# Reading a Nanobody Interface, One Mutation at a Time

The target is a DUF6911 family protein from Pseudomonadota, and the sequence shown may be one domain of it.

Target sequence: MKFLLSWVIEDKGGHTYSFNWDFLKNLLINLKNSRGSITLSIIDRETGITSLQTQAENNNYLLTLEDETEDEIDIKSYFNELGEQGQIEILGDYWDKRQVTNDYSMILDMFSQYYLTGDINRDYIK

Starting nanobody, numbered sequentially like the target: QVQLVESGGGSVQAGGSLRLSCAASGKVRHIKAYGWFRQAPGKEREGVAALPTPSGNTYYADSVKGRFTVSLDNAKNTVYLQMNSLKPEDTALYYCAATNQNFGFGLNENTYVYWGQGTQVTVSA

Here is the predicted structure of the unmutated complex.
Amino acid sequence: MKFLLSWVIEDKGGHTYSFNWDFLKNLLINLKNSRGSITLSIIDRETGITSLQTQAENNNYLLTLEDETEDEIDIKSYFNELGEQGQIEILGDYWDKRQVTNDYSMILDMFSQYYLTGDINRDYIK
Amino acid sequence: QVQLVESGGGSVQAGGSLRLSCAASGKVRHIKAYGWFRQAPGKEREGVAALPTPSGNTYYADSVKGRFTVSLDNAKNTVYLQMNSLKPEDTALYYCAATNQNFGFGLNENTYVYWGQGTQVTVSA
């Protein structure tokens, strides 16, 4: 698997094709109490999960993925069906509150799974 | 994965106009924003203009506001830079760039992942 890691945290952005888990983990730590996004992509993959992204503001996290087939890219996200309905603003956009989690440990675990295996647990992904 | 090819550069007298084009090909569905950057001889590369795809707020450097307009043809995957009222200070190699980030792309080159080879613009006094 060949990765591309890209980020924007506060006003600072970057990308790299060469990194280890500790580098990615430090970016995820820097998102805590901050605002920004981190995108991890498998660039040599034709089908399956080609991208995993988190967007964060005020310790509220979105988790989205791009699930690619031969014909289309399907955008899926964390979604808690039992969560409170309503909207919340993250990074200038309005989102369904059920797409948002404050569980940083889950976000970290999903990025760890994707980095190590190229896949994630999809129990809460819709 | 994504290839960007600029065209439309050339020489023009001060006060003239040029229109740059950037054709994107490959996995263009992953592109979230385009940017135009420029580098004059002996200077650092600087951001000129940016816009998200398919639509949204545009960004311009203060030095080009009111003179340059960035636009996108989604059907052709082609971004344009219309440059009017050109000055000798606009002389530079102009680069098209693209990013897979839908946040914070602005005029900071570090957020852009894909880059073209550049097209030369020369403005004579």

Every structure here is a computer model, and every binding effect is a prediction scored from such models, not a measurement.

## 1. Gly104→Pro

We begin in CDR3, the nanobody's longest binding loop. The first variant replaces Gly104 with proline. In the parent, here the starting nanobody, Gly104 only just reaches the target's Val8, on a β-strand.

The mutation is computed to be unfavorable, so the parent stays. Pro104 keeps no lasting contact with the target. Glycine is the most flexible residue and proline the most rigid, so the loop may no longer take the shape it needs.

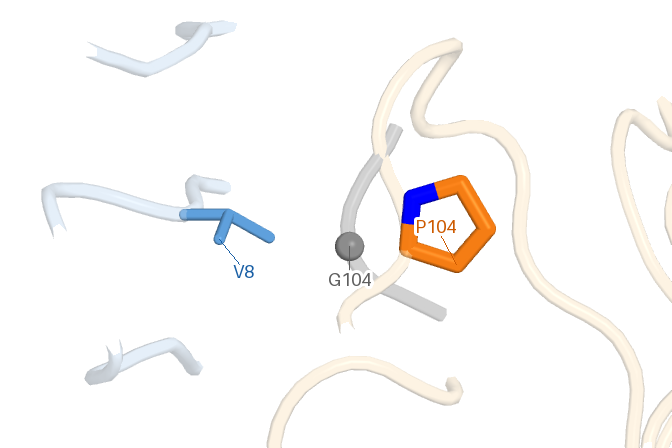
Gly104→Pro in close-up, with the old side chain in gray, the new one in orange and the target's Val8 in blue. Each close-up shows one of several predicted models, with close polar atoms joined by dashes; the description keeps to bonds found in a majority of the models.

## 2. His30→Glu

Now to CDR1. His30 hydrogen-bonds with two glutamates of the target, Glu66 and Glu68, which sit on a strand. This variant puts a glutamate in its place.

The result is a large predicted loss, and the parent is kept. The model no longer settles on a placement we can trust, so there are no new contacts to read. The likely reason is charge: a third acid now faces two others, and like charges repel.

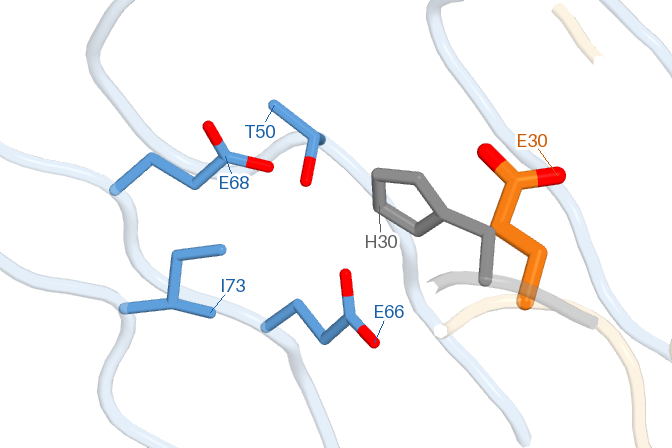
His30→Glu in close-up, with target residues Thr50, Glu66, Glu68 and Ile73.

## 3. Phe103→Asp

Back in CDR3, Phe103 lies against a largely nonpolar patch of the target: Val8, Gly36, Leu91 and the side of Arg35. The mutation swaps this aromatic ring for a small, charged aspartate.

Again the predicted loss is large, and the parent does not change. The model gives no reliable placement for this variant. An acid cannot replace the ring's greasy surface, and having Arg35 nearby does not appear to make up for that.

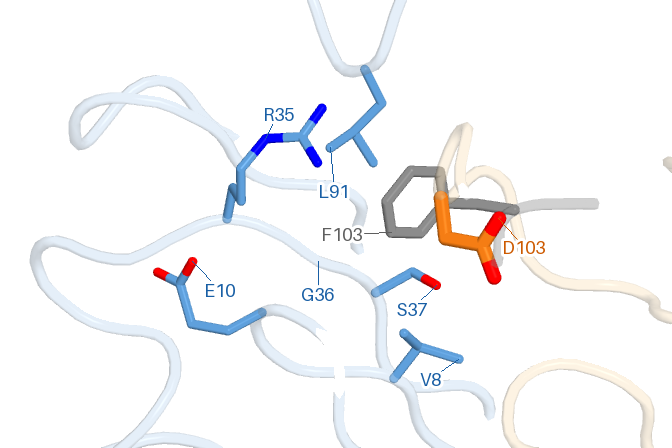
Phe103→Asp in close-up, with target residues Val8, Glu10, Arg35, Gly36, Ser37 and Leu91.

## 4. Phe103→Leu

The same position now receives leucine, which is nonpolar like phenylalanine but smaller and without a ring. The contacts at stake are the same: Val8, Arg35, Gly36 and Leu91.

This variant is computed to be unfavorable, though less severely than the aspartate, and the parent holds. Leu103 makes no steady contact with the target. Elsewhere in CDR3, Asn110 gains a contact with the target's Gly13. Leucine is probably too small to cover the patch that the ring covered.

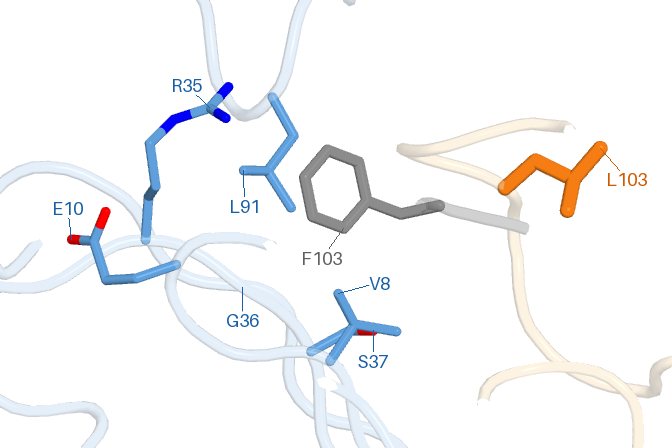
Phe103→Leu in close-up, with target residues Val8, Glu10, Arg35, Gly36, Ser37 and Leu91.

## 5. Gln101→Asp

Gln101 is the parent's busiest polar residue. It hydrogen-bonds with Ser6, including that residue's backbone, and with Ser37 and Thr39, and it also rests against Ser6. All three are strand residues of the target. The mutation brings in aspartate, which is shorter and negatively charged.

A plain predicted loss follows, and the parent carries on. Asp101 keeps none of the old contacts and hydrogen-bonds with Gln53 instead. The neighboring Asn100 loses its hydrogen bond to Ser6, while Asn110 gains contact with Gly13. The shorter side chain probably cannot span the same group of partners.

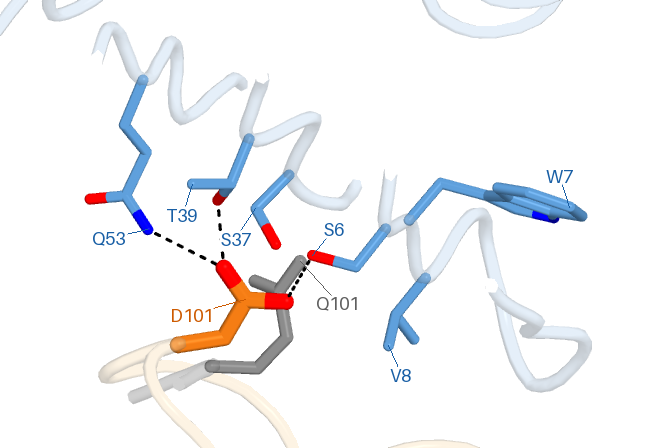
Gln101→Asp in close-up, with target residues Ser6, Trp7, Val8, Ser37, Thr39 and Gln53.

## 6. Pro54→Ser

This variant moves to CDR2, where Pro54 has no steady contact with the target. Serine takes its place, a small polar residue with a freer backbone.

The mutation is computed to be favorable, and the variant with Ser54 becomes the new parent. Ser54 does not touch the target either, so the contacts do not explain the gain. An effect on the loop's own shape is possible, but nothing here shows it.

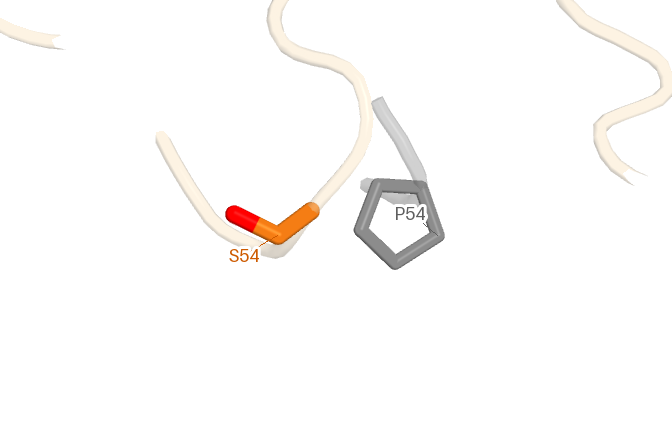
Pro54→Ser in close-up, where no target residue is close enough to be drawn.

## 7. Gly104→Tyr

We return to Gly104, which still just grazes Val8. This time the replacement is tyrosine, a large aromatic side chain where there was none.

The outcome is a large predicted loss, and the parent with Ser54 remains. For all its size, Tyr104 finds no steady partner on the target. The simplest inference is that there is no room here for a bulky side chain.

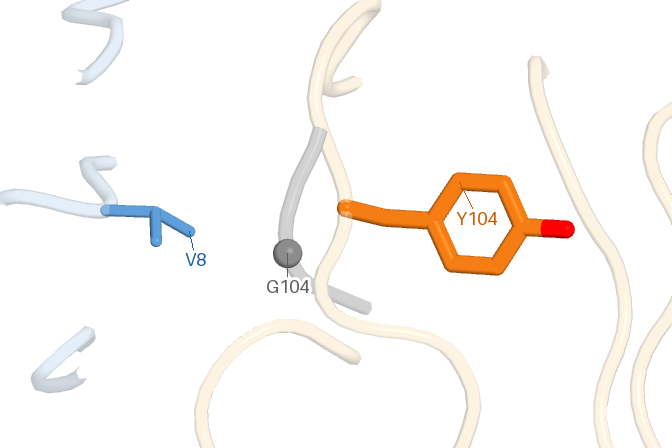
Gly104→Tyr in close-up, with target residue Val8.

## 8. Phe103→Glu

Phe103 still covers Val8, Arg35, Gly36 and Leu91. Glutamate carries the same charge as the aspartate tried earlier, on a longer side chain.

It too brings a large predicted loss, and the parent is unchanged. Once more the model offers no placement worth interpreting. The extra length does not rescue the acid, which suggests that the trouble lies in putting a charge on a nonpolar patch.

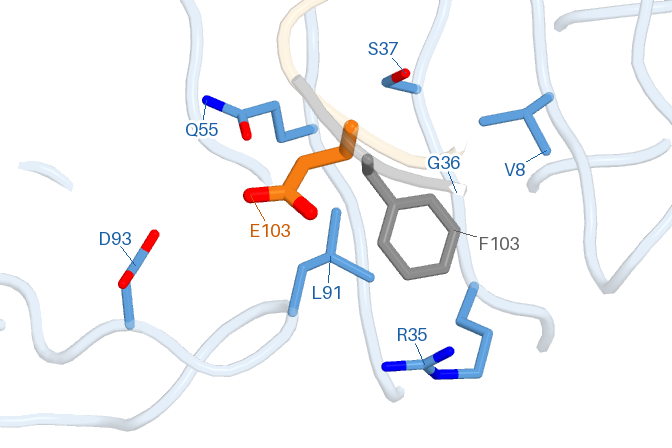
Phe103→Glu in close-up, with target residues Val8, Arg35, Gly36, Ser37, Gln55, Leu91 and Asp93.

## 9. Arg29→Tyr

In CDR1, Arg29 lies along the target's Ile73, and its positive charge sits in an acidic neighborhood that includes Glu68. The mutation gives up that charge for tyrosine's aromatic ring and hydroxyl.

The variant is computed to be unfavorable, and the parent stays in place. Yet Tyr29 looks busy: it hydrogen-bonds with Glu68 and rests against both Glu68 and Ile73. Away from the site, Asn108 loses its hydrogen bond to the backbone of the target's Asp11. The missing positive charge is a likely part of the cost, since a neutral tyrosine attracts acids less strongly.

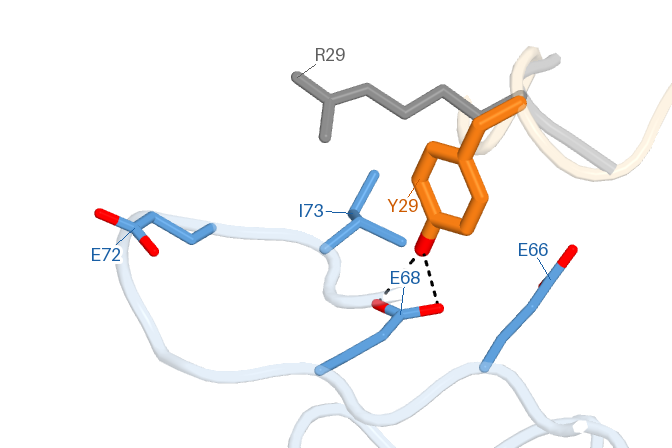
Arg29→Tyr in close-up, with target residues Glu66, Glu68, Glu72 and Ile73.

## 10. Gln101→Met

Gln101 keeps its hydrogen bonds to Ser6, Ser37 and Thr39, and in the current parent it also rests against Ser6, Trp7 and Val8. Methionine is similar in length but cannot form those hydrogen bonds with its side chain.

The predicted effect is essentially neutral, and the parent is retained. Met101 loses the hydrogen bonds but still lies against Ser6, Trp7 and Val8. Its nonpolar surface may offset the lost polar contacts, something the short, charged aspartate could not do.

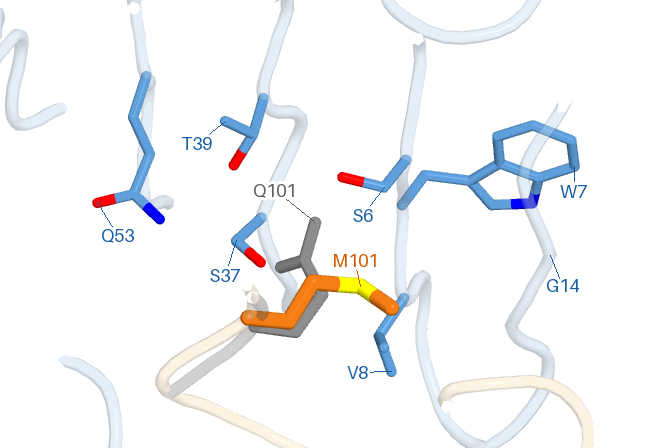
Gln101→Met in close-up, with target residues Ser6, Trp7, Val8, Gly14, Ser37, Thr39 and Gln53.

## 11. Lys27→Leu

Lys27, in CDR1, hydrogen-bonds with the backbone of Arg45 in a target loop, close to the acidic Glu46 and Glu68. Leucine removes both the charge and the ability to make that bond.

This is a predicted loss, and the parent does not move. Leu27 manages only a slight touch on Ile43. A nonpolar side chain has little to offer a polar, acidic corner, which fits the result.

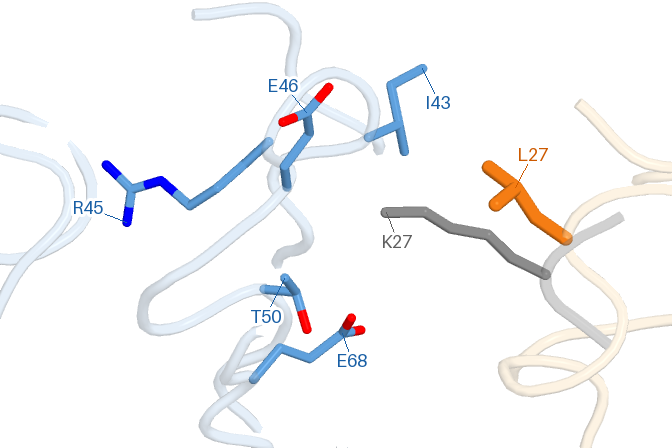
Lys27→Leu in close-up, with target residues Ile43, Arg45, Glu46, Thr50 and Glu68.

## 12. Thr111→Val

Near the end of CDR3, Thr111 rests against the target's Val8. Valine has almost the same shape, with a methyl group in place of the hydroxyl.

The mutation is computed to be favorable, and the parent now carries Ser54 and Val111. The contact is still with Val8, so what changes is its character. A fully nonpolar side chain probably suits a nonpolar neighbor better than one with a hydroxyl.

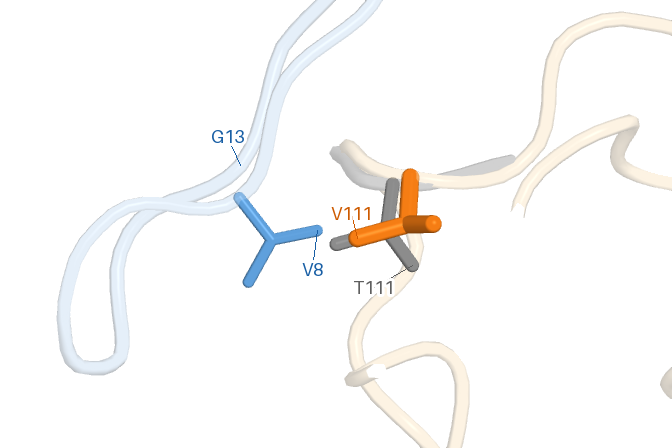
Thr111→Val in close-up, with target residues Val8 and Gly13.

## 13. Phe103→Met

In the current parent, Phe103 touches Val8, Arg35, Gly36, Ser37 and Leu91. Methionine is long, flexible and nonpolar, but has no ring.

The variant shows a predicted loss, and the parent is kept. Met103 holds on to Val8, Gly36, Ser37 and Leu91, and only Arg35 drops out. Since most contacts survive, the broad, flat ring itself seems to matter, beyond simply being nonpolar.

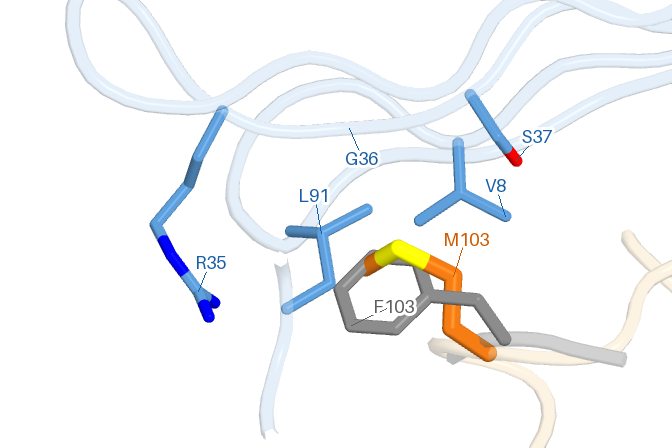
Phe103→Met in close-up, with target residues Val8, Arg35, Gly36, Ser37 and Leu91.

## 14. Tyr112→Arg

Tyr112, also in CDR3, makes only light contact with the target's His15. Arginine replaces its ring with a long, positively charged side chain.

A large predicted loss results, and the parent stands. The whole nanobody is modelled in a different pose, in which Arg112 hydrogen-bonds with Ser51 and Thr64 and lies against Glu66. These contacts belong to another arrangement, so they cannot tell us what tyrosine was doing in the old one.

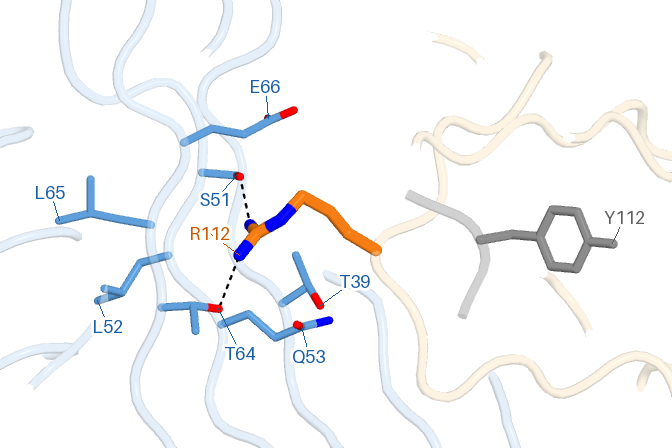
Tyr112→Arg in close-up, with the old binder laid onto the new pose and target residues Thr39, Ser51, Leu52, Gln53, Thr64, Leu65 and Glu66.

## 15. Gly104→Asp

Gly104 comes up once more, still with its faint contact to Val8. Aspartate is smaller than tyrosine, but it brings a negative charge.

The predicted loss is large, and the parent remains. Asp104 has no steady contact with the target, while nearby Phe105 now rests against Val8. A charged side chain next to a nonpolar surface is a plausible cause, and the position has now accepted none of three very different replacements.

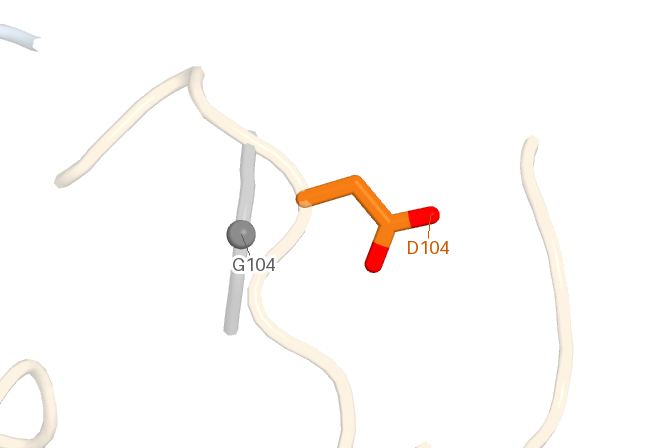
Gly104→Asp in close-up, with the old binder laid onto the new pose and no target residue close enough to be drawn.

## 16. Val113→Ile

Val113, at the far end of CDR3, lies against Leu4 and His15, both on strands of the target. Isoleucine is the same kind of side chain, one carbon larger.

The mutation is computed to be favorable, and the parent now carries Ser54, Val111 and Ile113. Ile113 touches the same two residues. The added carbon probably fills the contact a little more fully.

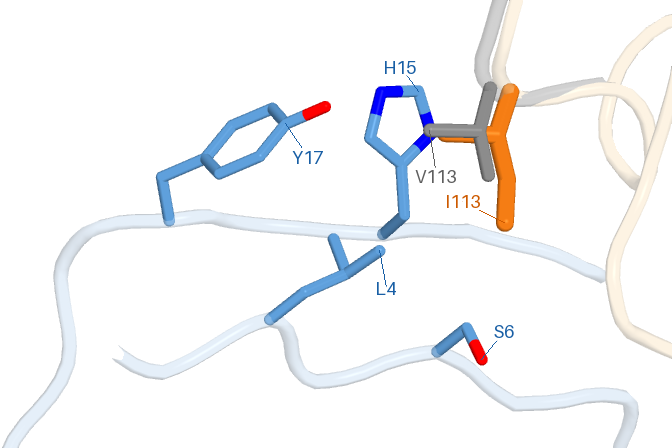
Val113→Ile in close-up, with target residues Leu4, Ser6, His15 and Tyr17.

## 17. Pro52→Lys

Pro52, in CDR2, has no steady contact with the target. Lysine gives this position a long, positively charged side chain.

The variant is computed to be unfavorable, and the parent is not replaced. Lys52 does form a salt bridge with the target's Asp93, but Lys27 loses its own with Glu46. One ionic contact is traded for another, and the contacts alone do not settle why the balance is negative.

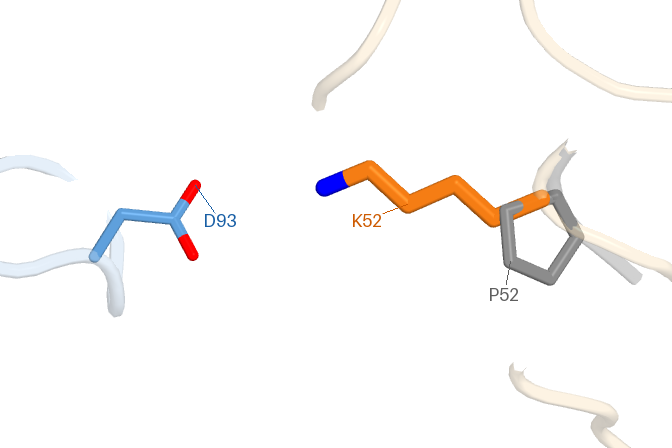
Pro52→Lys in close-up, with target residue Asp93.

## The final design

The best design is the last parent, with Pro54→Ser, Thr111→Val and Val113→Ile. Together they amount to a large predicted gain over the starting nanobody, and the modelled interface is confident.

Final nanobody: QVQLVESGGGSVQAGGSLRLSCAASGKVRHIKAYGWFRQAPGKEREGVAALPTSSGNTYYADSVKGRFTVSLDNAKNTVYLQMNSLKPEDTALYYCAATNQNFGFGLNENVYIYWGQGTQVTVSA

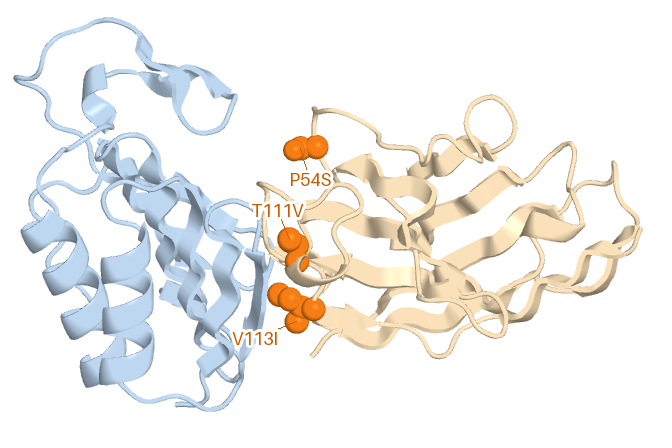
The whole final complex, with the target in pale blue, the binder in pale orange and the side chains that differ from the start as orange spheres.

## What this target wants from a binder

The predictions favor a binder with two different faces. CDR1 meets an acidic region and needs positive or hydrogen-bonding side chains: Lys27 near Glu46, Arg29 and His30 near Glu68, and Lys32 paired with Glu66, though Lys32 was never varied. An acid at position 30 is the clearest thing to avoid, and neutral replacements at 27 and 29 also cost predicted affinity.

CDR3 meets a mostly nonpolar strand surface. Position 103 favors phenylalanine: leucine and methionine fall short, and acids fare far worse. Positions 111 and 113 favor branched, nonpolar side chains that match Val8, and Leu4 with His15. Position 101 needs length, and either glutamine or methionine serves, but aspartate does not. Position 104 is best left as glycine, and Tyr112 is best not exchanged for arginine.

CDR2 teaches caution. Ser54 helps without touching the target, while Lys52 gains a salt bridge and still loses overall. A new contact is worth having only if the rest of the interface keeps its own.